Scientist: The target is a nuclear transport factor 2 family protein from Mucilaginibacter.

Target sequence: MKNIADNIRLYVSAWNEKTPEAIKAILLACCEPNITYTDKQTPQFSGIDALVDLIMNSYQLVPGRVITLQSEPEYFDGHAYYGWGIIIPGVGERAGRDYMIYDENHRIVEIVGFLPVS

Starting minibinder sequence: MSREERIRAVVERYERNMEKAGETLARIAEDGGGMSPEELAAFEARVKLRLFNRFLARLEAVLRGED

Modelled complex:
Amino acid sequence: MKNIADNIRLYVSAWNEKTPEAIKAILLACCEPNITYTDKQTPQFSGIDALVDLIMNSYQLVPGRVITLQSEPEYFDGHAYYGWGIIIPGVGERAGRDYMIYDENHRIVEIVGFLPVS
Amino acid sequence: MSREERIRAVVERYERNMEKAGETLARIAEDGGGMSPEELAAFEARVKLRLFNRFLARLEAVLRGED
Repeated sequence: MKNIADNIRLYVSAWNEKTPEAIKAILLACCEPNITYTDKQTPQFSGIDALVDLIMNSYQLVPGRVITLQSEPEYFDGHAYYGWGIIIPGVGERAGRDYMIYDENHRIVEIVGFLPVS
Repeated sequence: MSREERIRAVVERYERNMEKAGETLARIAEDGGGMSPEELAAFEARVKLRLFNRFLARLEAVLRGED
């Protein structure tokens, strides 16, 4: 996978897998192994396994949720930004954003999530 | 491309990237996401520093690799 937009689509798709193994396989294909992640509710952590845990835990916090890519990613020179949605059963869809750093091989290195605001 | 032209291209790329970063950072501030002013400021500083360091690396490469 050589295009950051394709790797972002893979990353978003990982959020909709149901098992840790399926999630990890996708993340290994699009992310650097020491990837870092943070958002307002999540102190920064690193590593693919920790990111798998974040994704699996989100199903416990929001049962039945689905993650969608809501905008064409914009990117320049190792920086990327895009909109995502979270579809919450019985509630509707809420919008968020991700900011990313990616390397020269277009692997995702760092993610900063911007959670939905009311 | 001459060395002068390569230097100009590196500077222009940095200028364009700073403009795009400013637009992105403005959207992040408008979109919210619950970041405190301190968290947002630290994030903005990190973005700008990465762009500057990339600019320096490119400039150094032109100065070393020309001819």

Colleague: Every structure and every change in binding here is predicted by a model, not measured.

Scientist: What happens with A21E, E39Q and R54M in the binder? A21 rests against target F76, E39 grazes target K40, and R54 forms a salt bridge with target D77.

Colleague: The calculation strongly disfavors this variant and cannot place it reliably. Methionine cannot keep the salt bridge, and glutamate puts a charge beside an aromatic ring. Either could hurt.

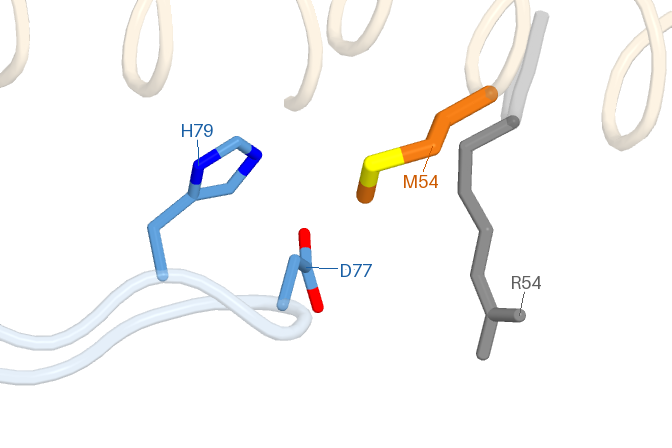
R54M near target D77 and H79, with the old side chain gray, the new one orange and target residues blue. Throughout, dashed lines are the polar contacts of just the one model drawn; the text goes by what most predictions agree on, which may be fewer bonds.

Scientist: And D31R alone? In the first helix, D31 hydrogen-bonds to target Y81 and pairs with target R97.

Colleague: It is strongly favored and becomes the template, the design that further mutations build on. R31 hydrogen-bonds to the backbone of target A95 and lies against R97, despite their like charges. Arginines can stack, and that contact plus the longer reach may outweigh the lost salt bridge.

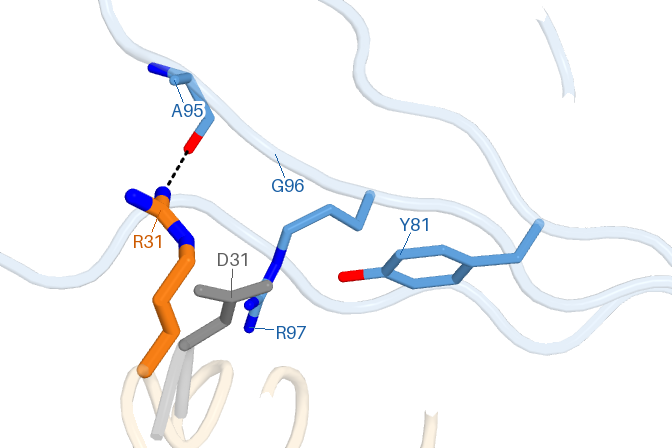
D31R with target Y81, A95, G96 and R97.

Scientist: What about G34A, E39I and F43R? Loop residue G34 skims target K40, L115 and V117, and E39 now pairs with K40. F43, in the second helix, sits on target Y99, V112 and F114.

Colleague: This set is heavily disfavored, with no dependable binding mode. Forcing a charge onto that hydrophobic patch is a plausible cause, though the variant also loses a salt bridge and a flexible glycine.

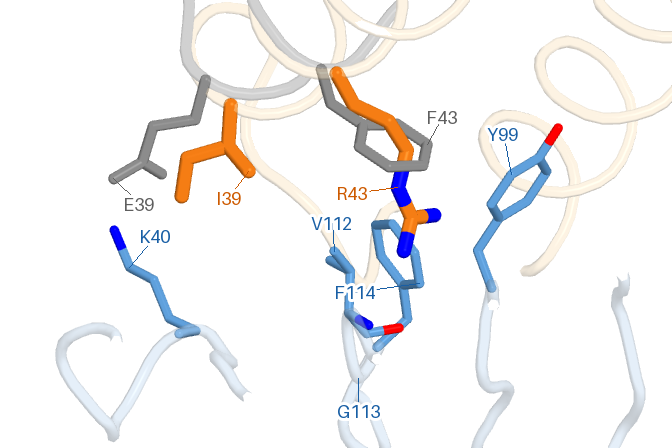
F43R and E39I, overlaid on the earlier pose, with target K40, Y99, V112 and F114.

Scientist: Suppose histidine replaces both, as R31H and F43H: the arginine touching target A95 and R97, and the phenylalanine on the hydrophobic patch.

Colleague: The calculation comes out strongly against that, and the placement is uncertain. Histidine has less reach than arginine and is more polar than phenylalanine, so both sites could suffer.

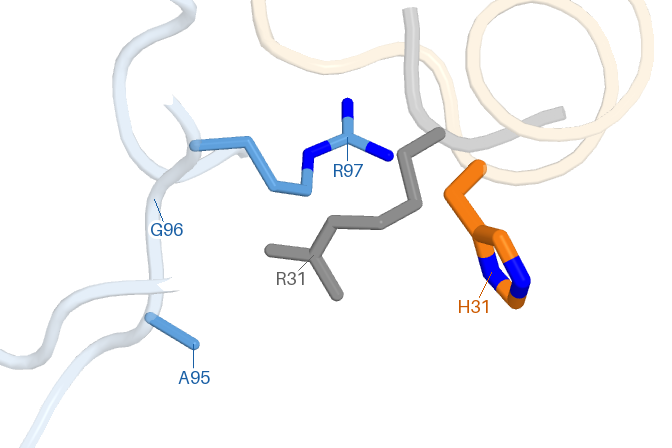
R31H, overlaid on the earlier pose, with target A95, G96 and R97.

Scientist: How do R13Q, E39D and R50H fare? The old residues form salt bridges with target D77, K40 and E110, respectively, and R50 also touches target H79 and I101.

Colleague: The calculation is about indifferent, so the template stays. Q13 hardly reaches D77 and D39 has no stable contact, while H50 hydrogen-bonds to H79 and still meets I101. Either those salt bridges matter little or the histidine compensates.

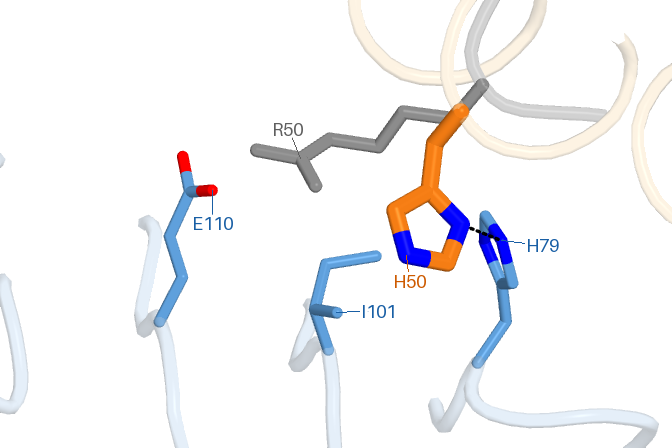
R50H with target H79, I101 and E110.

Scientist: Take R27D, F43H and R58H. R27 pairs with target E74 and R58 with target D77, while F43 covers the hydrophobic patch.

Colleague: They are strongly disfavored, and no trustworthy complex emerges. F43H recurs here, which casts suspicion on it, but it has not appeared alone.

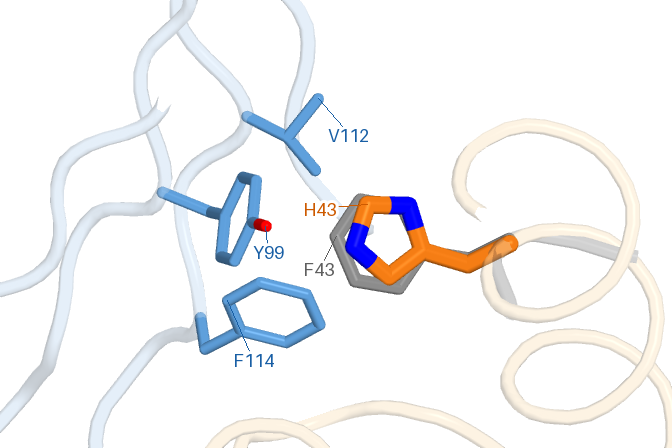
F43H, overlaid on the earlier pose, with target Y99, V112 and F114.

Scientist: And R13A, G33I and E39T? R13 and E39 pair with target D77 and K40, and G33 brushes target K40, F114, L115 and V117.

Colleague: Again the calculation strongly disfavors the variant and finds no reliable arrangement. Losing those salt bridges was tolerated earlier, so I suspect G33I. A branched side chain may not suit the shape of this loop.

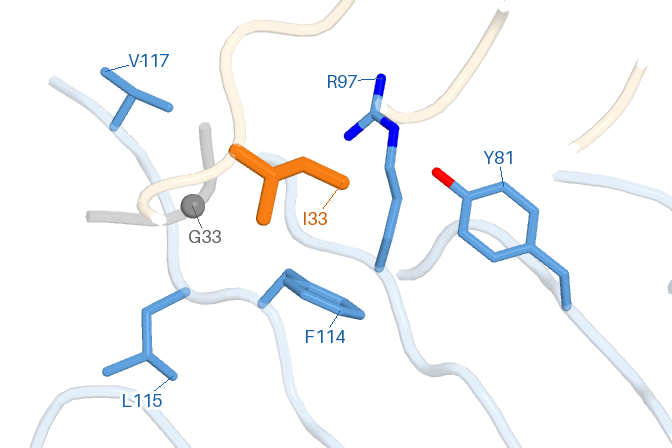
G33I with target Y81, R97, F114, L115 and V117.

Scientist: What does R46L do by itself? R46 forms a salt bridge with target E110.

Colleague: It is disfavored by a wide margin. L46 settles against target Y99, V112 and F114, and the binder shifts, with its A21 leaving target F76 and its I28 leaving F114. The arginine may help hold the helices in register, while leucine seems to draw them toward a competing fit.

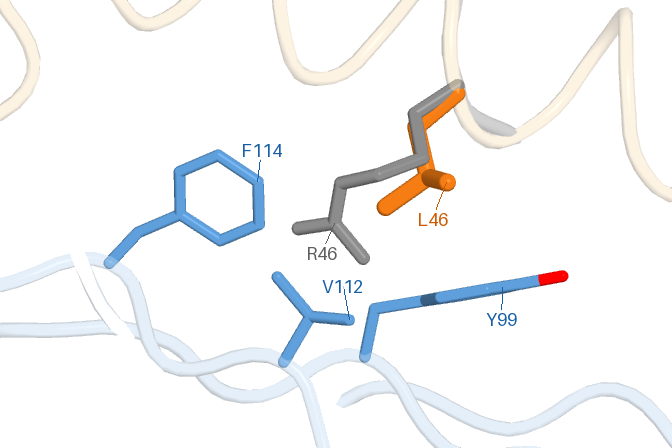
R46L with target Y99, V112 and F114, the old binder overlaid on the new pose.

Scientist: What of K20L and R50M? K20 leans on target F76, and R50 contacts target H79, I101 and E110.

Colleague: The pair is strongly disfavored, leaving the binding mode unresolved. Histidine was tolerated at 50, so methionine may lack a useful polar group, but K20L could equally be responsible.

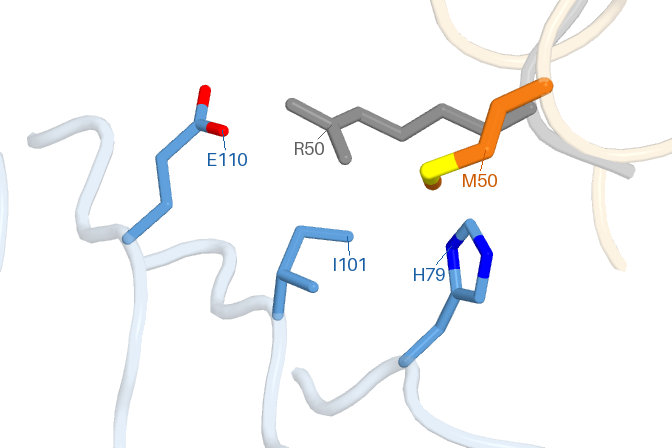
R50M, overlaid on the earlier pose, with target H79, I101 and E110.

Scientist: Consider R27D with R54K. Those arginines pair with target E74 and D77, respectively.

Colleague: The calculation favors this variant, and it becomes the template. D27 hydrogen-bonds to target Y81 and pairs with target R97. K54 keeps the D77 salt bridge and adds a hydrogen bond to its backbone, though the binder's R31 loses its bond to target A95. An acid at 27 may ease the crowding of positive charge around R97, but either mutation could supply the gain.

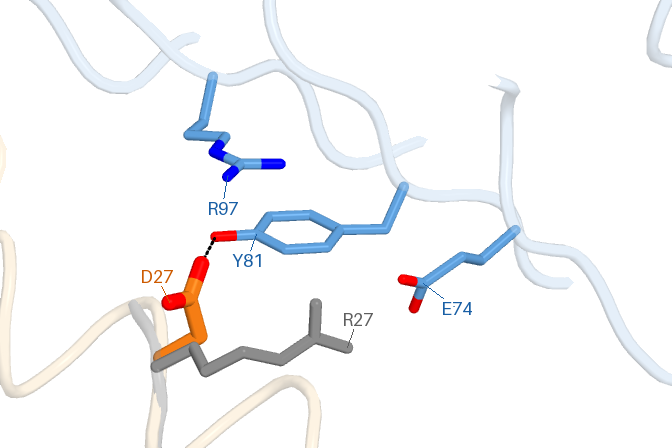
R27D with target E74, Y81 and R97.

Scientist: And T24I, M35Y and R50H? T24 touches target Y81 and Y99, M35 touches target F114, and R50 lies against target H79 and I101.

Colleague: These are favored too, and all carry into the new template. I24 gives the same tyrosines a more hydrophobic partner. Y35 spans target D39, K40 and F114 and hydrogen-bonds to the K40 backbone, while H50 bonds to H79. Binder G33 also gains a backbone hydrogen bond with target L115. Better packing and a better anchored loop may both contribute.

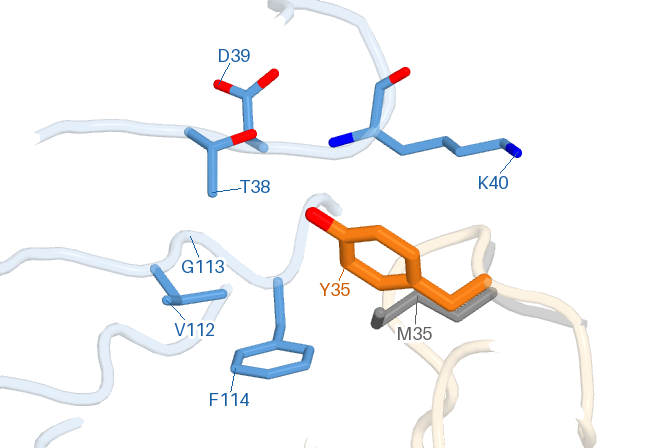
M35Y with target D39, K40, F114 and nearby residues.

Scientist: How about R13F, I24M and R46A? R13 pairs with target D77, I24 meets target Y81 and Y99, and R46 pairs with target E110.

Colleague: The calculation disfavors them. F13 merely rests on D77, M24 extends to target F76, and A46 makes no lasting contact. Binder G33 loses its backbone bond, and binder F43 slips off target V112. As with R46L, losing the E110 salt bridge may loosen the fit.

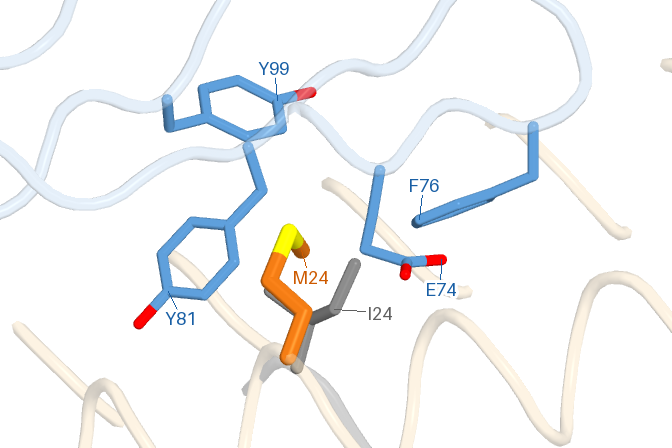
I24M with target E74, F76, Y81 and Y99.

Scientist: What if aromatics come in with N17W, A21W and G34Y? N17 and A21 touch target F76, N17 also hydrogen-bonds to target D77, and G34 only skims the target.

Colleague: That is strongly disfavored. W17 keeps F76 but loses D77, W21 moves to target Y99, and Y34 meets target V117. Binder K54 also loses its salt bridge. The large rings probably disturb a close fit around F76 and D77.

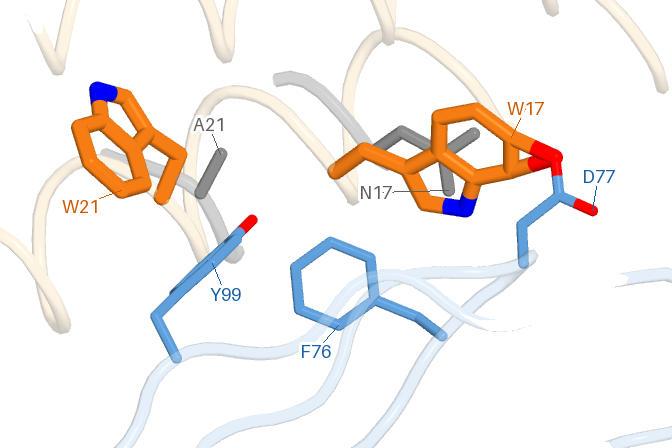
N17W and A21W with target F76, D77 and Y99.

Scientist: And A21R, D27Q and V47M? On the target, A21 contacts F76, D27 bonds to Y81, and V47 contacts Y99.

Colleague: The calculation weighs heavily against them. R21 bonds to Y99, Q27 bonds to target E74, and M47 spreads to target H79 and I101, but the binder's G33 backbone bond disappears. Longer side chains at 21 and 47 may keep the helices from seating properly.

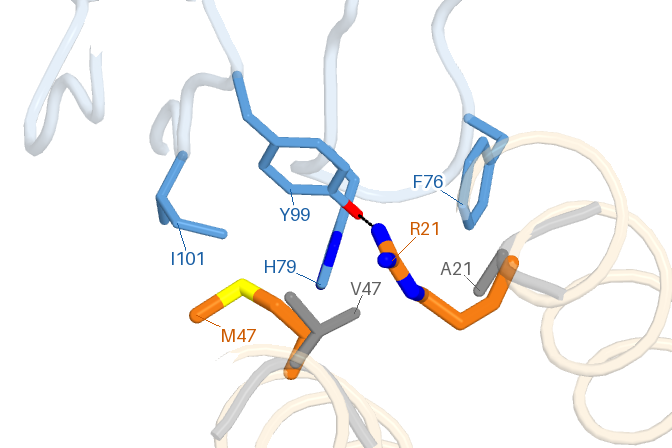
V47M and A21R with target F76, H79, Y99 and I101.

Scientist: What about I28K, L51E and R58Q? I28 lies on target Y81 and F114, L51 on target F76 and H79, and R58 pairs with target D77.

Colleague: This variant is also strongly disfavored. K28 stays against the same rings, E51 bonds to H79 but leaves F76, and Q58 loses steady contact. Partly burying charges where hydrophobic residues sat is the likely cost.

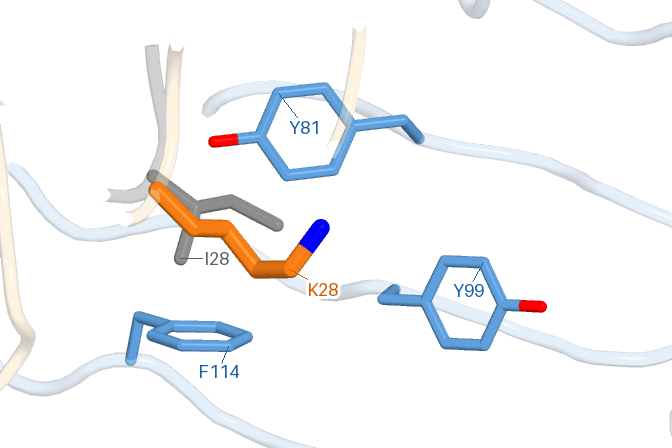
I28K with target Y81, Y99 and F114.

Scientist: How does R31W with K54V compare? R31 lies along target R97, and K54 holds target D77 by side chain and backbone.

Colleague: It is disfavored. W31 makes broad contact, including hydrogen bonds to the backbone of target F114 and L115, but binder G33 loses its own bond to L115, and V54 scarcely reaches D77. Those losses may outweigh whatever tryptophan offers.

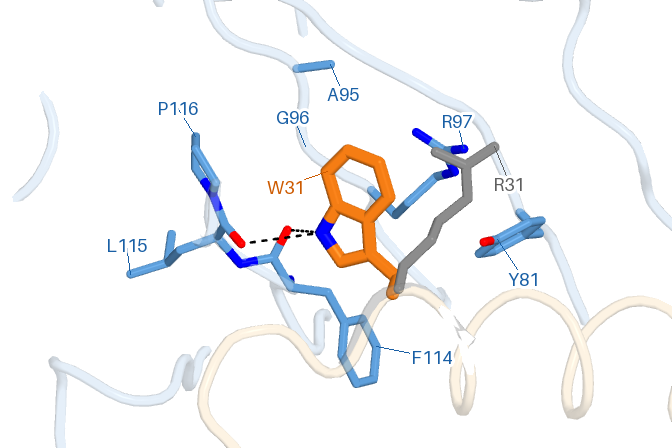
R31W with target A95, G96, R97, F114 and L115.

Scientist: And D27E alone? D27 touches and hydrogen-bonds to target Y81.

Colleague: The calculation sees essentially no difference, so D27 stays. E27 keeps Y81 and pairs with target R97, and binder R31 regains its bond to target A95. Those extra contacts bring no evident gain, and either acid seems to fit.

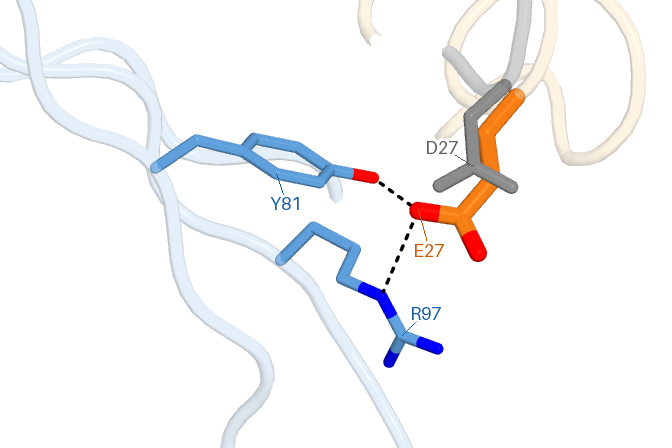
D27E with target Y81 and R97.

Scientist: What happens with I24W and F43I? I24 sits against target Y81 and Y99, and F43 against target Y99, V112 and F114.

Colleague: They are strongly disfavored. W24 reaches widely across the target and bonds to its E74, while I43 retains only F114. Binder A21 leaves target F76, and binder K54 loses its salt bridge. Tryptophan may be too bulky here, and isoleucine too small to cover the patch.

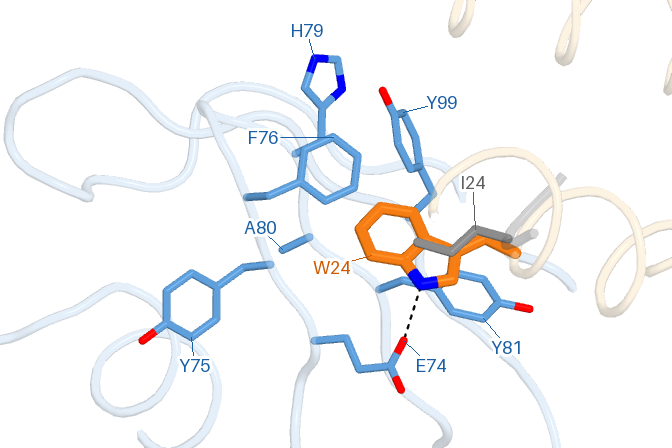
I24W with target E74, F76, Y81, Y99 and nearby residues.

Scientist: Which design comes out best overall?

Colleague: The template carrying T24I, R27D, D31R, M35Y, R50H and R54K. The calculation favors it strongly over the start and predicts its interface with confidence.

Its sequence is: MSREERIRAVVERYERNMEKAGEILADIAERGGGYSPEELAAFEARVKLHLFNKFLARLEAVLRGED

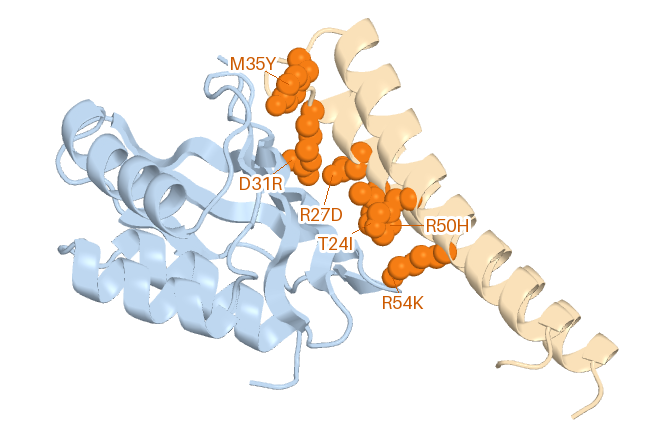
The final complex, with the target pale blue, the binder pale orange and side chains that differ from the start as orange spheres.

Scientist: So what does this target want from a binder?

Colleague: The predictions favor hydrophobic side chains of fitting size on its strands. That means a small A21 and L51 at target F76, I24 and I28 at target Y81, and F43 and V47 at target Y99, with F43 also covering V112 and F114.

Around that core, they favor polar partners: binder N17 and K54 for target D77, R46 for E110, H50 for H79, an acid at 27 for Y81, and R31 beside R97. In the binder's loop, G33 and Y35 bond to the target's backbone. The evidence is most direct for R31 and R46, where single mutations made a difference, and the other preferences are inferred from combinations.

The predictions argue against charges in the hydrophobic core, bulky residues at 21 or 24 or in place of the loop glycines, and replacing F43 or R46. Added contacts are no guarantee of better predicted binding when they displace existing ones.